Researcher: The target is a bacterial hemerythrin-like domain-containing protein: MNAISQLTQQHRLCDADFALTEEAVRQADWPKARAVFQAFQRAMLQHFSLEEDSLFPAFEAATGSNMGPTAVMRNEHSQMRALMQDMDQLLSAEHAADYLSCADTLLILMQQHNMKEENILYPMCSQLITGFDAMVSAGSAA

The starting antibody Fv, numbered sequentially along each chain, is: VH: DVQLKQSGSSLVQPSQSLSVTCTVSGFSLTSNPDHWVRQSPGKGLEWLGVISDEGDTEYNAAFISRLSITKDNSKSQVFFKMNSLQARDTAIYYCARSIQDLHLALLMAYWGQGTSVTVSS VL: DIQVTQTPSSLSASLGGKVTITCKTSQDIFNFLAWYQHKPGKGPRLLIHYRNKLQPGIPSRFSGSGSGRDYSFSISNLEPEDIATYYCLQDFKGNTFGGGTKLEIK

Co-folded model of the target and the binder:
């Protein structure tokens, strides 16, 4: 599987866990909501680490700047980390309304973030980064 | 609505320094790099440099030895300083704030009114 | 680093006509090209970004196209308000304006 497909699949898997968490919260199934949220959060943070530790530095080296597309992505990763931290606390407190409000915000940010990566950044990475497929495969196995 | 207000026009003697302050008002929820651009009769628009919210800078190589961009986020101010001005530096100096869109392009969408700088010969 | 060659440096056209301006870059910029309008006494105005994306409020008679290292900008149905100097800007590596094109209406 090529790097773009692997990275895109990671996005779809995160989307699936996000949706399952929201369903569990709406049903007031708090043990399930917490368990699926932890899986979601772990998957998101692993995906961010692959990008921040491998993908973004390689792109920044290829373009000679860290103030371009990857700066935007890094900032959005920071915003999503903060939202997930708030959502984790709200799940622990079993506060469904506030959780769902944060989830609506995170959904919009995730959709826009993933669209920018899949349509703009990943295609550029494929053309600019030597060994792109191998780098993503190695980072995904970790 | 985002607005950029620049300090006023100046007359500068050769070899002296130019300082321009750009004050940004209005609300933005995104990271907003601030750029400096000048318009001169001989060269049109020239990009001079940029500063990020975190204070990282990139400069046009032709100006890097005499240009300094700094900021004070608590005052929403960006400071431009250029040393060793000569007659060829006579220009209108602009600050601009960029935003990002779904294509990851940096859009210099908001501009100050300009600061006219004349270097006497 | 990235050189931008904008042509022509000036042009003259009739009201209602169409003009085309080109920018060539020294390397692939992956569509990170913008077009600005600049009139005396005003700050530059962003018209188009990312090759062909019109800014809100810009009339559809402005358009952009191209890819790789070769980009074009067109104004159709020229109006008197279009008298200006037009600049391309690459923003892939640093930021580099083209030399500009003065548009006159005859």

Modeller: All structures and binding effects here are model predictions, with no experiment behind them.

Researcher: Take L:F92Y, with L: marking the antibody's light chain and H: its heavy chain. L:Phe92, in CDR-L3, rests against the target's Thr63, Met124 and Leu128. How would this variant fare against the starting design, our reference?

Modeller: Likely far worse. Tyrosine keeps Thr63 and Met124 but loses Leu128. Its hydroxyl adds length and polarity, which probably suit this largely greasy patch poorly.

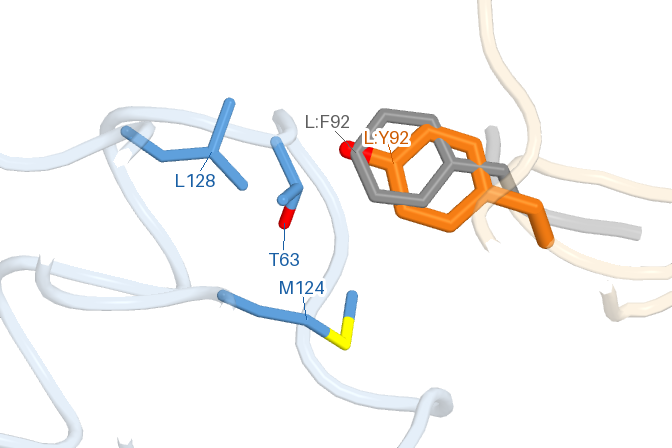
L:F92Y beside Thr63, Met124 and Leu128, with the old side chain gray, the new one orange and target residues blue. These views use one predicted model apiece and draw its polar contacts as dashes; the discussion ignores those that don't recur across predictions.

Researcher: Next is H:S52E+H:L102Y+H:L106I. H:Ser52 in CDR-H2 grazes Met67. In CDR-H3, H:Leu102 meets Gln112, and H:Leu106 has no lasting contact. Would the complex be more or less stable?

Modeller: Less stable, by prediction. Glutamate lies against Met67, tyrosine trades Gln112 for Met115, and isoleucine stays off the target. A charge beside hydrophobic Met67 may be costly, but these mutations cannot be judged separately.

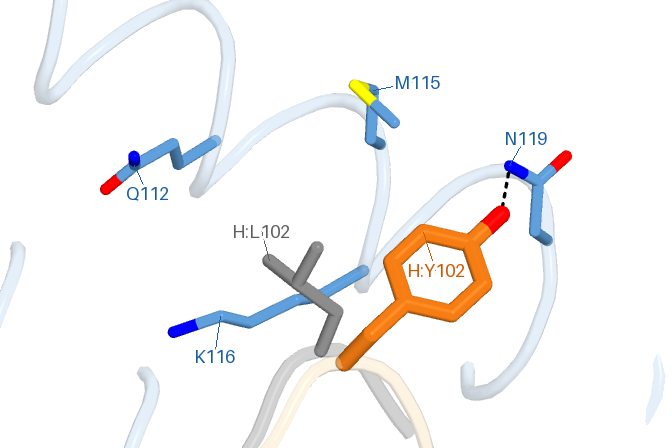
H:L102Y with the target's Gln112, Met115, Lys116 and Asn119.

Researcher: Consider H:L102D+H:L106Y+L:F32L. The heavy-chain leucines are as before, and L:Phe32 in CDR-L1 covers Pro69, Ile120 and Met124. Does this make the binder less effective?

Modeller: Yes, predicted binding is much weaker. Aspartate only skims Lys116 and Ile120, and L:Leu32 just brushes Met124. Tyrosine reaches Val72, H:Ser52 gains Met67 and H:Leu104 gains Leu121, without compensating. Removing the ring from that hydrophobic surface is a plausible cause, though not isolated.

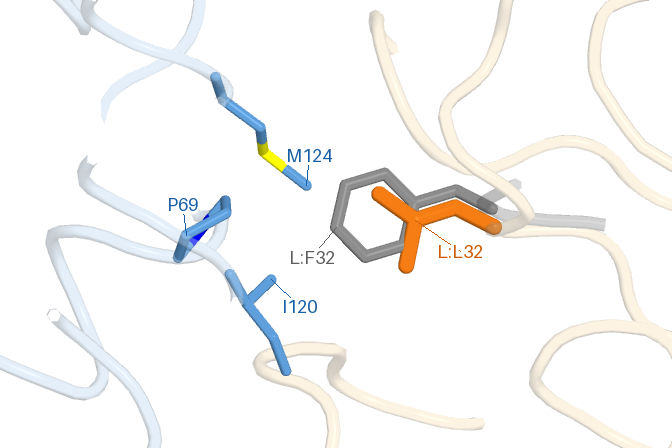
L:F32L with the target's Pro69, Ile120 and Met124.

Researcher: In H:S52T+L:Y50A+L:F92L, the serine near Met67 changes, along with L:Tyr50, which leans on Ile120 from CDR-L2, and the ring on Thr63, Met124 and Leu128. Does it outperform the reference?

Modeller: No, it is expected to underperform badly. Threonine contacts Met67, but alanine leaves Ile120 and L:Leu92 hardly reaches Met124. Shrinking both aromatics together may strip away too much hydrophobic contact.

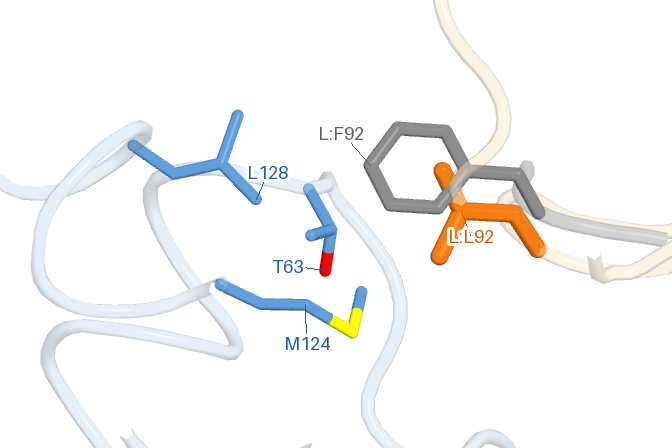
L:F92L with the target's Thr63, Met124 and Leu128.

Researcher: H:L102A+L:Y50D+L:F92W replaces the residues touching Gln112, Ile120 and the Thr63 patch, respectively. Would dropping it from the panel mean missing a better binder?

Modeller: No, predicted binding falls steeply. The variant has no reliable placement on the target, so contacts cannot explain this. A charge near Ile120 or an oversized tryptophan could contribute.

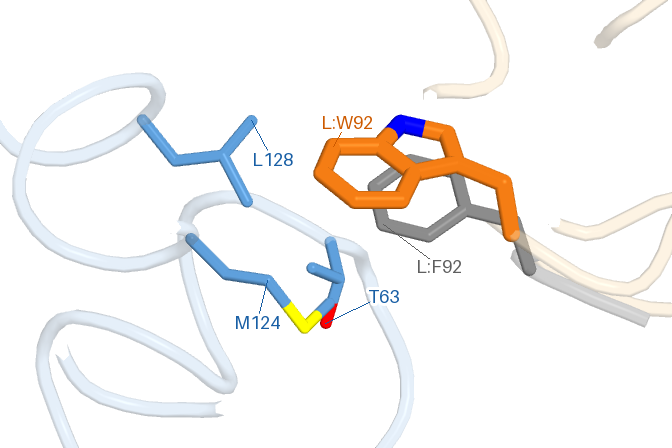
L:F92W with the target's Thr63, Met124 and Leu128.

Researcher: Now H:D56R+H:L102F+L:F92Q. H:Asp56 in CDR-H2 grazes Met67, H:Leu102 meets Gln112, and L:Phe92 covers the Thr63 patch. Gain, loss or neutral?

Modeller: A large predicted loss, and the antibody shifts. H:Phe102 spreads over Pro69, Val72, Met73, Lys116, Ile120 and Leu121, while H:Leu104 loses Pro69 and Val72, and H:Gln100 loses Val72. Arginine skims Asn66 and Met67. L:Gln92 touches Leu128 and hydrogen-bonds to the Ala62 backbone, but leaves Met124. The new contacts seem to displace useful ones.

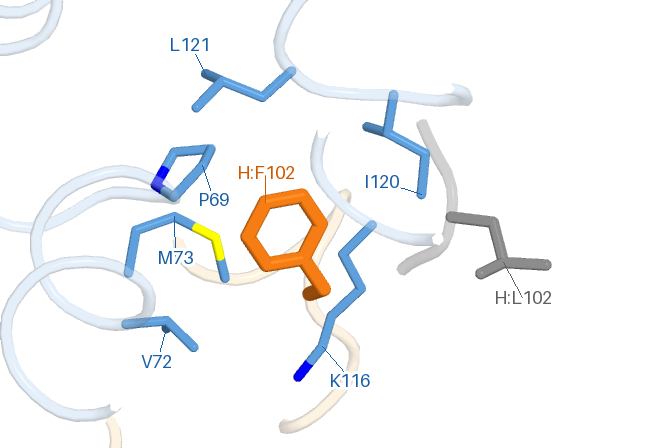
H:L102F with Pro69, Val72, Met73, Lys116, Ile120 and Leu121, the old binder laid onto the new pose.

Researcher: What about H:V50I+H:L102I+H:L104D? H:Val50 touches Met67 and H:Leu102 touches Gln112, while H:Leu104 nestles among Pro69, Val72, Met73, Lys116 and Ile120. How would it compare?

Modeller: Likely far worse, and no trustworthy binding position emerges. Aspartate is the natural suspect, since burying a charge in a mostly hydrophobic pocket is expensive, but the isoleucines are not cleared.

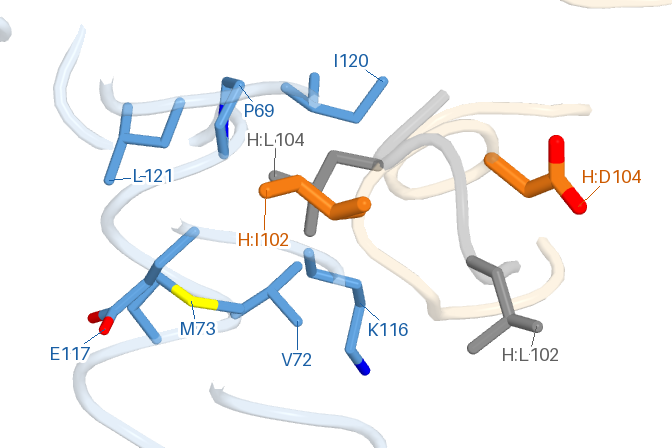
H:L102I+H:L104D laid onto the earlier pose, near Pro69, Val72, Met73, Lys116, Glu117, Ile120 and Leu121.

Researcher: L:F30H changes a CDR-L1 ring lying across Met124, Gln127 and Leu128. What happens to the stability of the complex?

Modeller: It is predicted to fall. Histidine keeps Met124 and Gln127 and hydrogen-bonds to the latter, but loses Leu128. H:Ser52 also picks up Met67. An exposed hydrogen bond competes with water, so it probably cannot repay the lost hydrophobic contact.

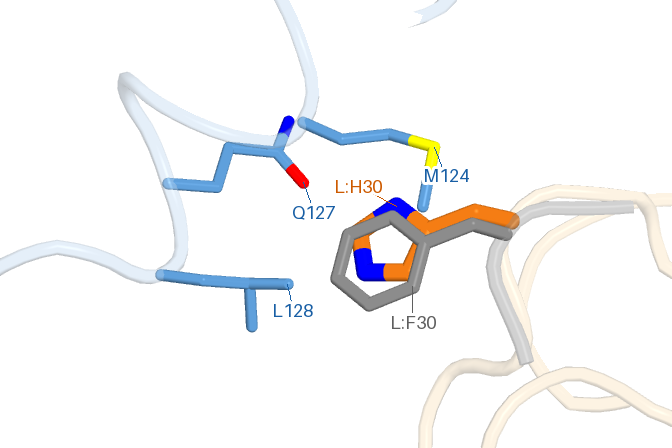
L:F30H with the target's Met124, Gln127 and Leu128.

Researcher: H:L106V alters a residue with no persistent target contact. Is the binder less effective for it?

Modeller: No, it is predicted to be more effective, and becomes the reference. Valine makes no lasting contact here either. H:Ser52 settles against Met67, but it did so in poorer variants too, so the contacts leave this unexplained. The smaller, branched side chain may help shape CDR-H3.

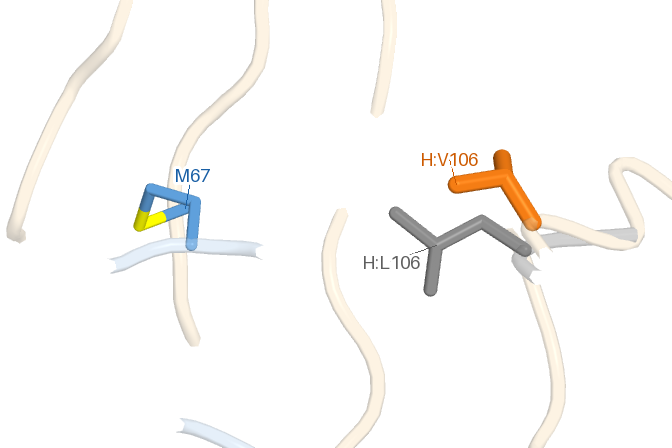
H:L106V with the target's Met67.

Researcher: On that background, try H:S31F. H:Ser31, in CDR-H1, only brushes Asn75. Does the variant beat the reference?

Modeller: No, they are expected to perform alike, so the mutation is not kept. Phenylalanine lies against Ala71, Val72 and Asn75, but that added contact evidently brings no clear benefit alone.

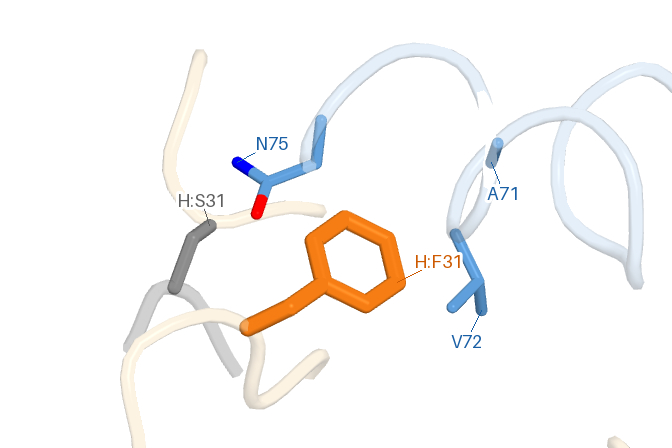
H:S31F with the target's Ala71, Val72 and Asn75.

Researcher: H:S31F+H:P33Q+L:F92L changes that serine near Asn75, H:Pro33, which has no regular contact, and the ring on Thr63, Met124 and Leu128. Would I miss a better binder by dropping it?

Modeller: Yes, it is predicted to bind better, and the whole set enters the reference. H:Phe31 again covers Ala71, Val72 and Asn75. H:Gln33 rests on Met67 and hydrogen-bonds to its backbone, while L:Leu92 fits against Thr63, Pro69 and Met124. H:Glu58 gains contact with Ser65, and H:Leu102 leaves Gln112. Glutamine may anchor the target's loop, though no mutation can take sole credit. L:F92L also appeared in a much poorer variant, so its context seems to matter.

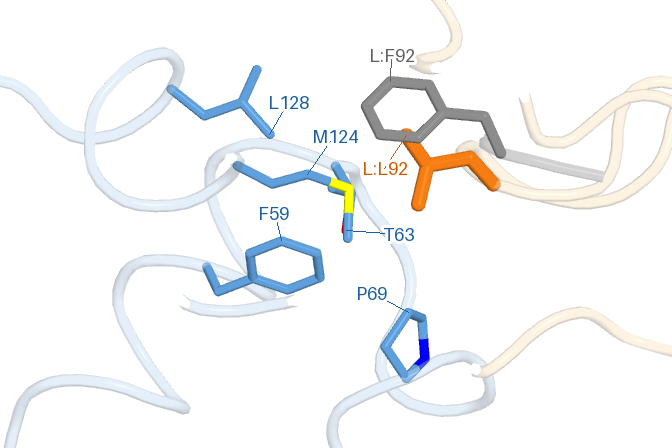
L:F92L with the target's Phe59, Thr63, Pro69, Met124 and Leu128.

Researcher: Next, H:E54L+H:L104M+L:F32W. H:Glu54 grazes Asn75. H:Leu104 fills its pocket of Pro69, Val72, Met73, Lys116, Ile120 and now Leu121, and L:Phe32 covers Pro69, Ile120 and Met124. How would you label it?

Modeller: A large computed loss. H:Leu54 is off the target, methionine gives up Val72 and Leu121, and tryptophan gives up Ile120. Nearby, L:Phe30 loses Met124, and L:Leu92 loses Thr63 and Pro69. The core appears to need particular shapes as well as hydrophobicity.

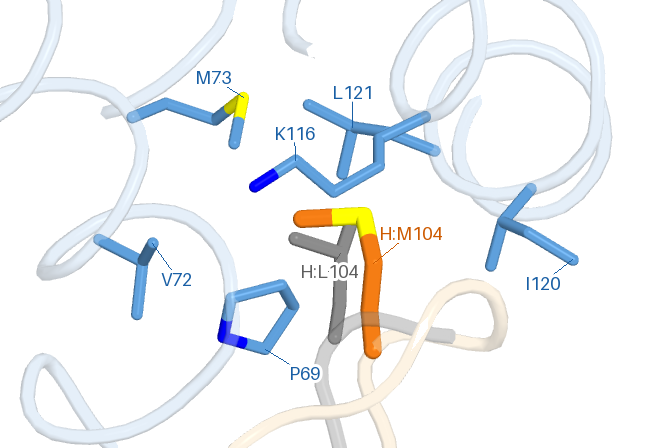
H:L104M with the target's Pro69, Val72, Met73, Lys116, Ile120 and Leu121.

Researcher: H:S98A+H:Q100A+H:H103F lies wholly in CDR-H3. H:Ser98 has no steady contact, H:Gln100 meets Val72, and H:His103 skims Ile120. How would it fare?

Modeller: Likely better, and it becomes the reference. H:Ala98 stays off the target, H:Ala100 keeps Val72, and H:Phe103 still only skims Ile120. Such similar contacts do not explain the gain. Less polarity near hydrophobic residues, or a better loop shape, might.

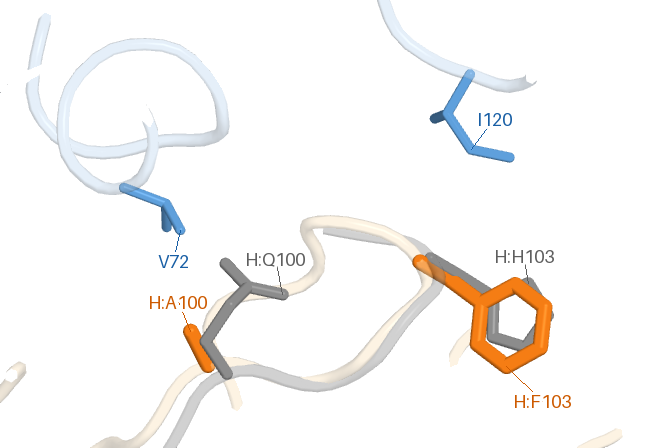
H:Q100A+H:H103F with the target's Val72 and Ile120.

Researcher: In H:D56E+L:F30Y+L:L92R, the original aspartate grazes Met67, L:Phe30 covers Met124, Gln127 and Leu128, and L:Leu92 touches Phe59, Thr63, Pro69 and Met124. More stable or less?

Modeller: Much less stable in the prediction, so the reference stands. H:Glu56 hydrogen-bonds to Asn66, but H:Glu58 loses its bond to that residue's backbone. Tyrosine keeps the old ring's contacts. Arginine withdraws from the hydrophobic patch and only brushes Ala62, Thr63 and Leu128, making it the likeliest cause, though unproven.

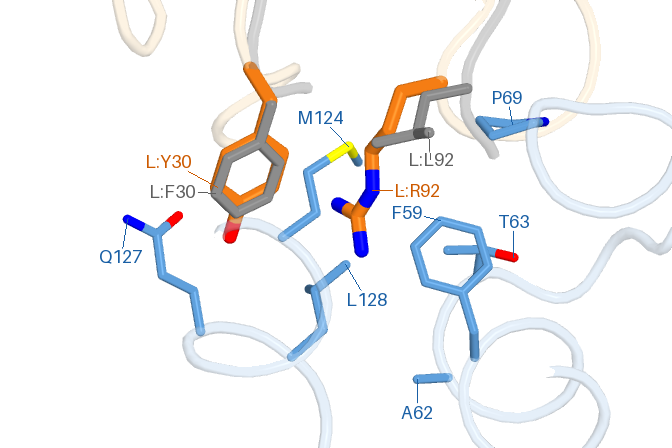
L:F30Y+L:L92R with the target's Phe59, Ala62, Thr63, Pro69, Met124, Gln127 and Leu128.

Researcher: Which design is best overall?

Modeller: The one carrying H:S31F+H:P33Q+H:S98A+H:Q100A+H:H103F+H:L106V+L:F92L. It is predicted to bind far better than the start, with a confidently modelled interface: VH: DVQLKQSGSSLVQPSQSLSVTCTVSGFSLTFNQDHWVRQSPGKGLEWLGVISDEGDTEYNAAFISRLSITKDNSKSQVFFKMNSLQARDTAIYYCARAIADLFLAVLMAYWGQGTSVTVSS VL: DIQVTQTPSSLSASLGGKVTITCKTSQDIFNFLAWYQHKPGKGPRLLIHYRNKLQPGIPSRFSGSGSGRDYSFSISNLEPEDIATYYCLQDLKGNTFGGGTKLEIK

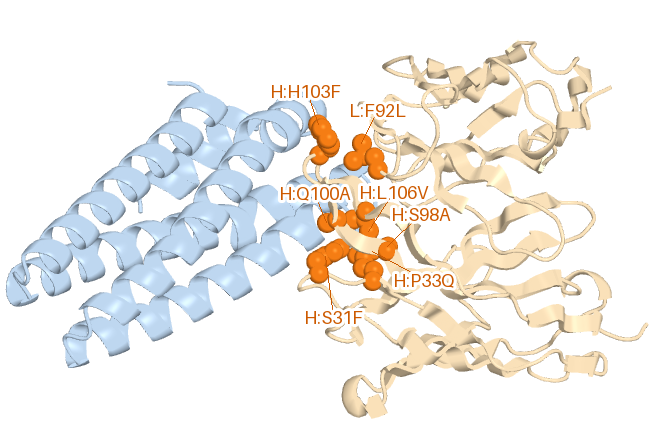
The final complex, with the target pale blue, the binder pale orange and side chains differing from the start as orange spheres.

Researcher: What does this target want from a binder?

Modeller: The predictions favor a closely fitted hydrophobic core. Leucine at H:104 occupies the pocket around Pro69, Val72, Met73, Ile120 and Leu121. Phenylalanines at L:30 and L:32 and, in this background, leucine at L:92 cover the surface around Met124.

Polar groups suit the edges. H:Gln33 and H:Glu58 hydrogen-bond to the loop from Ser65 to Met67, with H:Val50 and H:Ser52 against Met67, while H:Thr30 bonds to Asn75 and Gln79 beside H:Phe31. In CDR-H3, the predictions favor valine at H:106, which ends up against Gly68, and the combination of H:Ala98, H:Ala100 and H:Phe103.

They disfavor tyrosine at L:92 and histidine at L:30. Combined mutations also warn against charges in the core, resizing L:Phe32, removing the L:Tyr50 ring, and adding contacts that displace H:Leu104.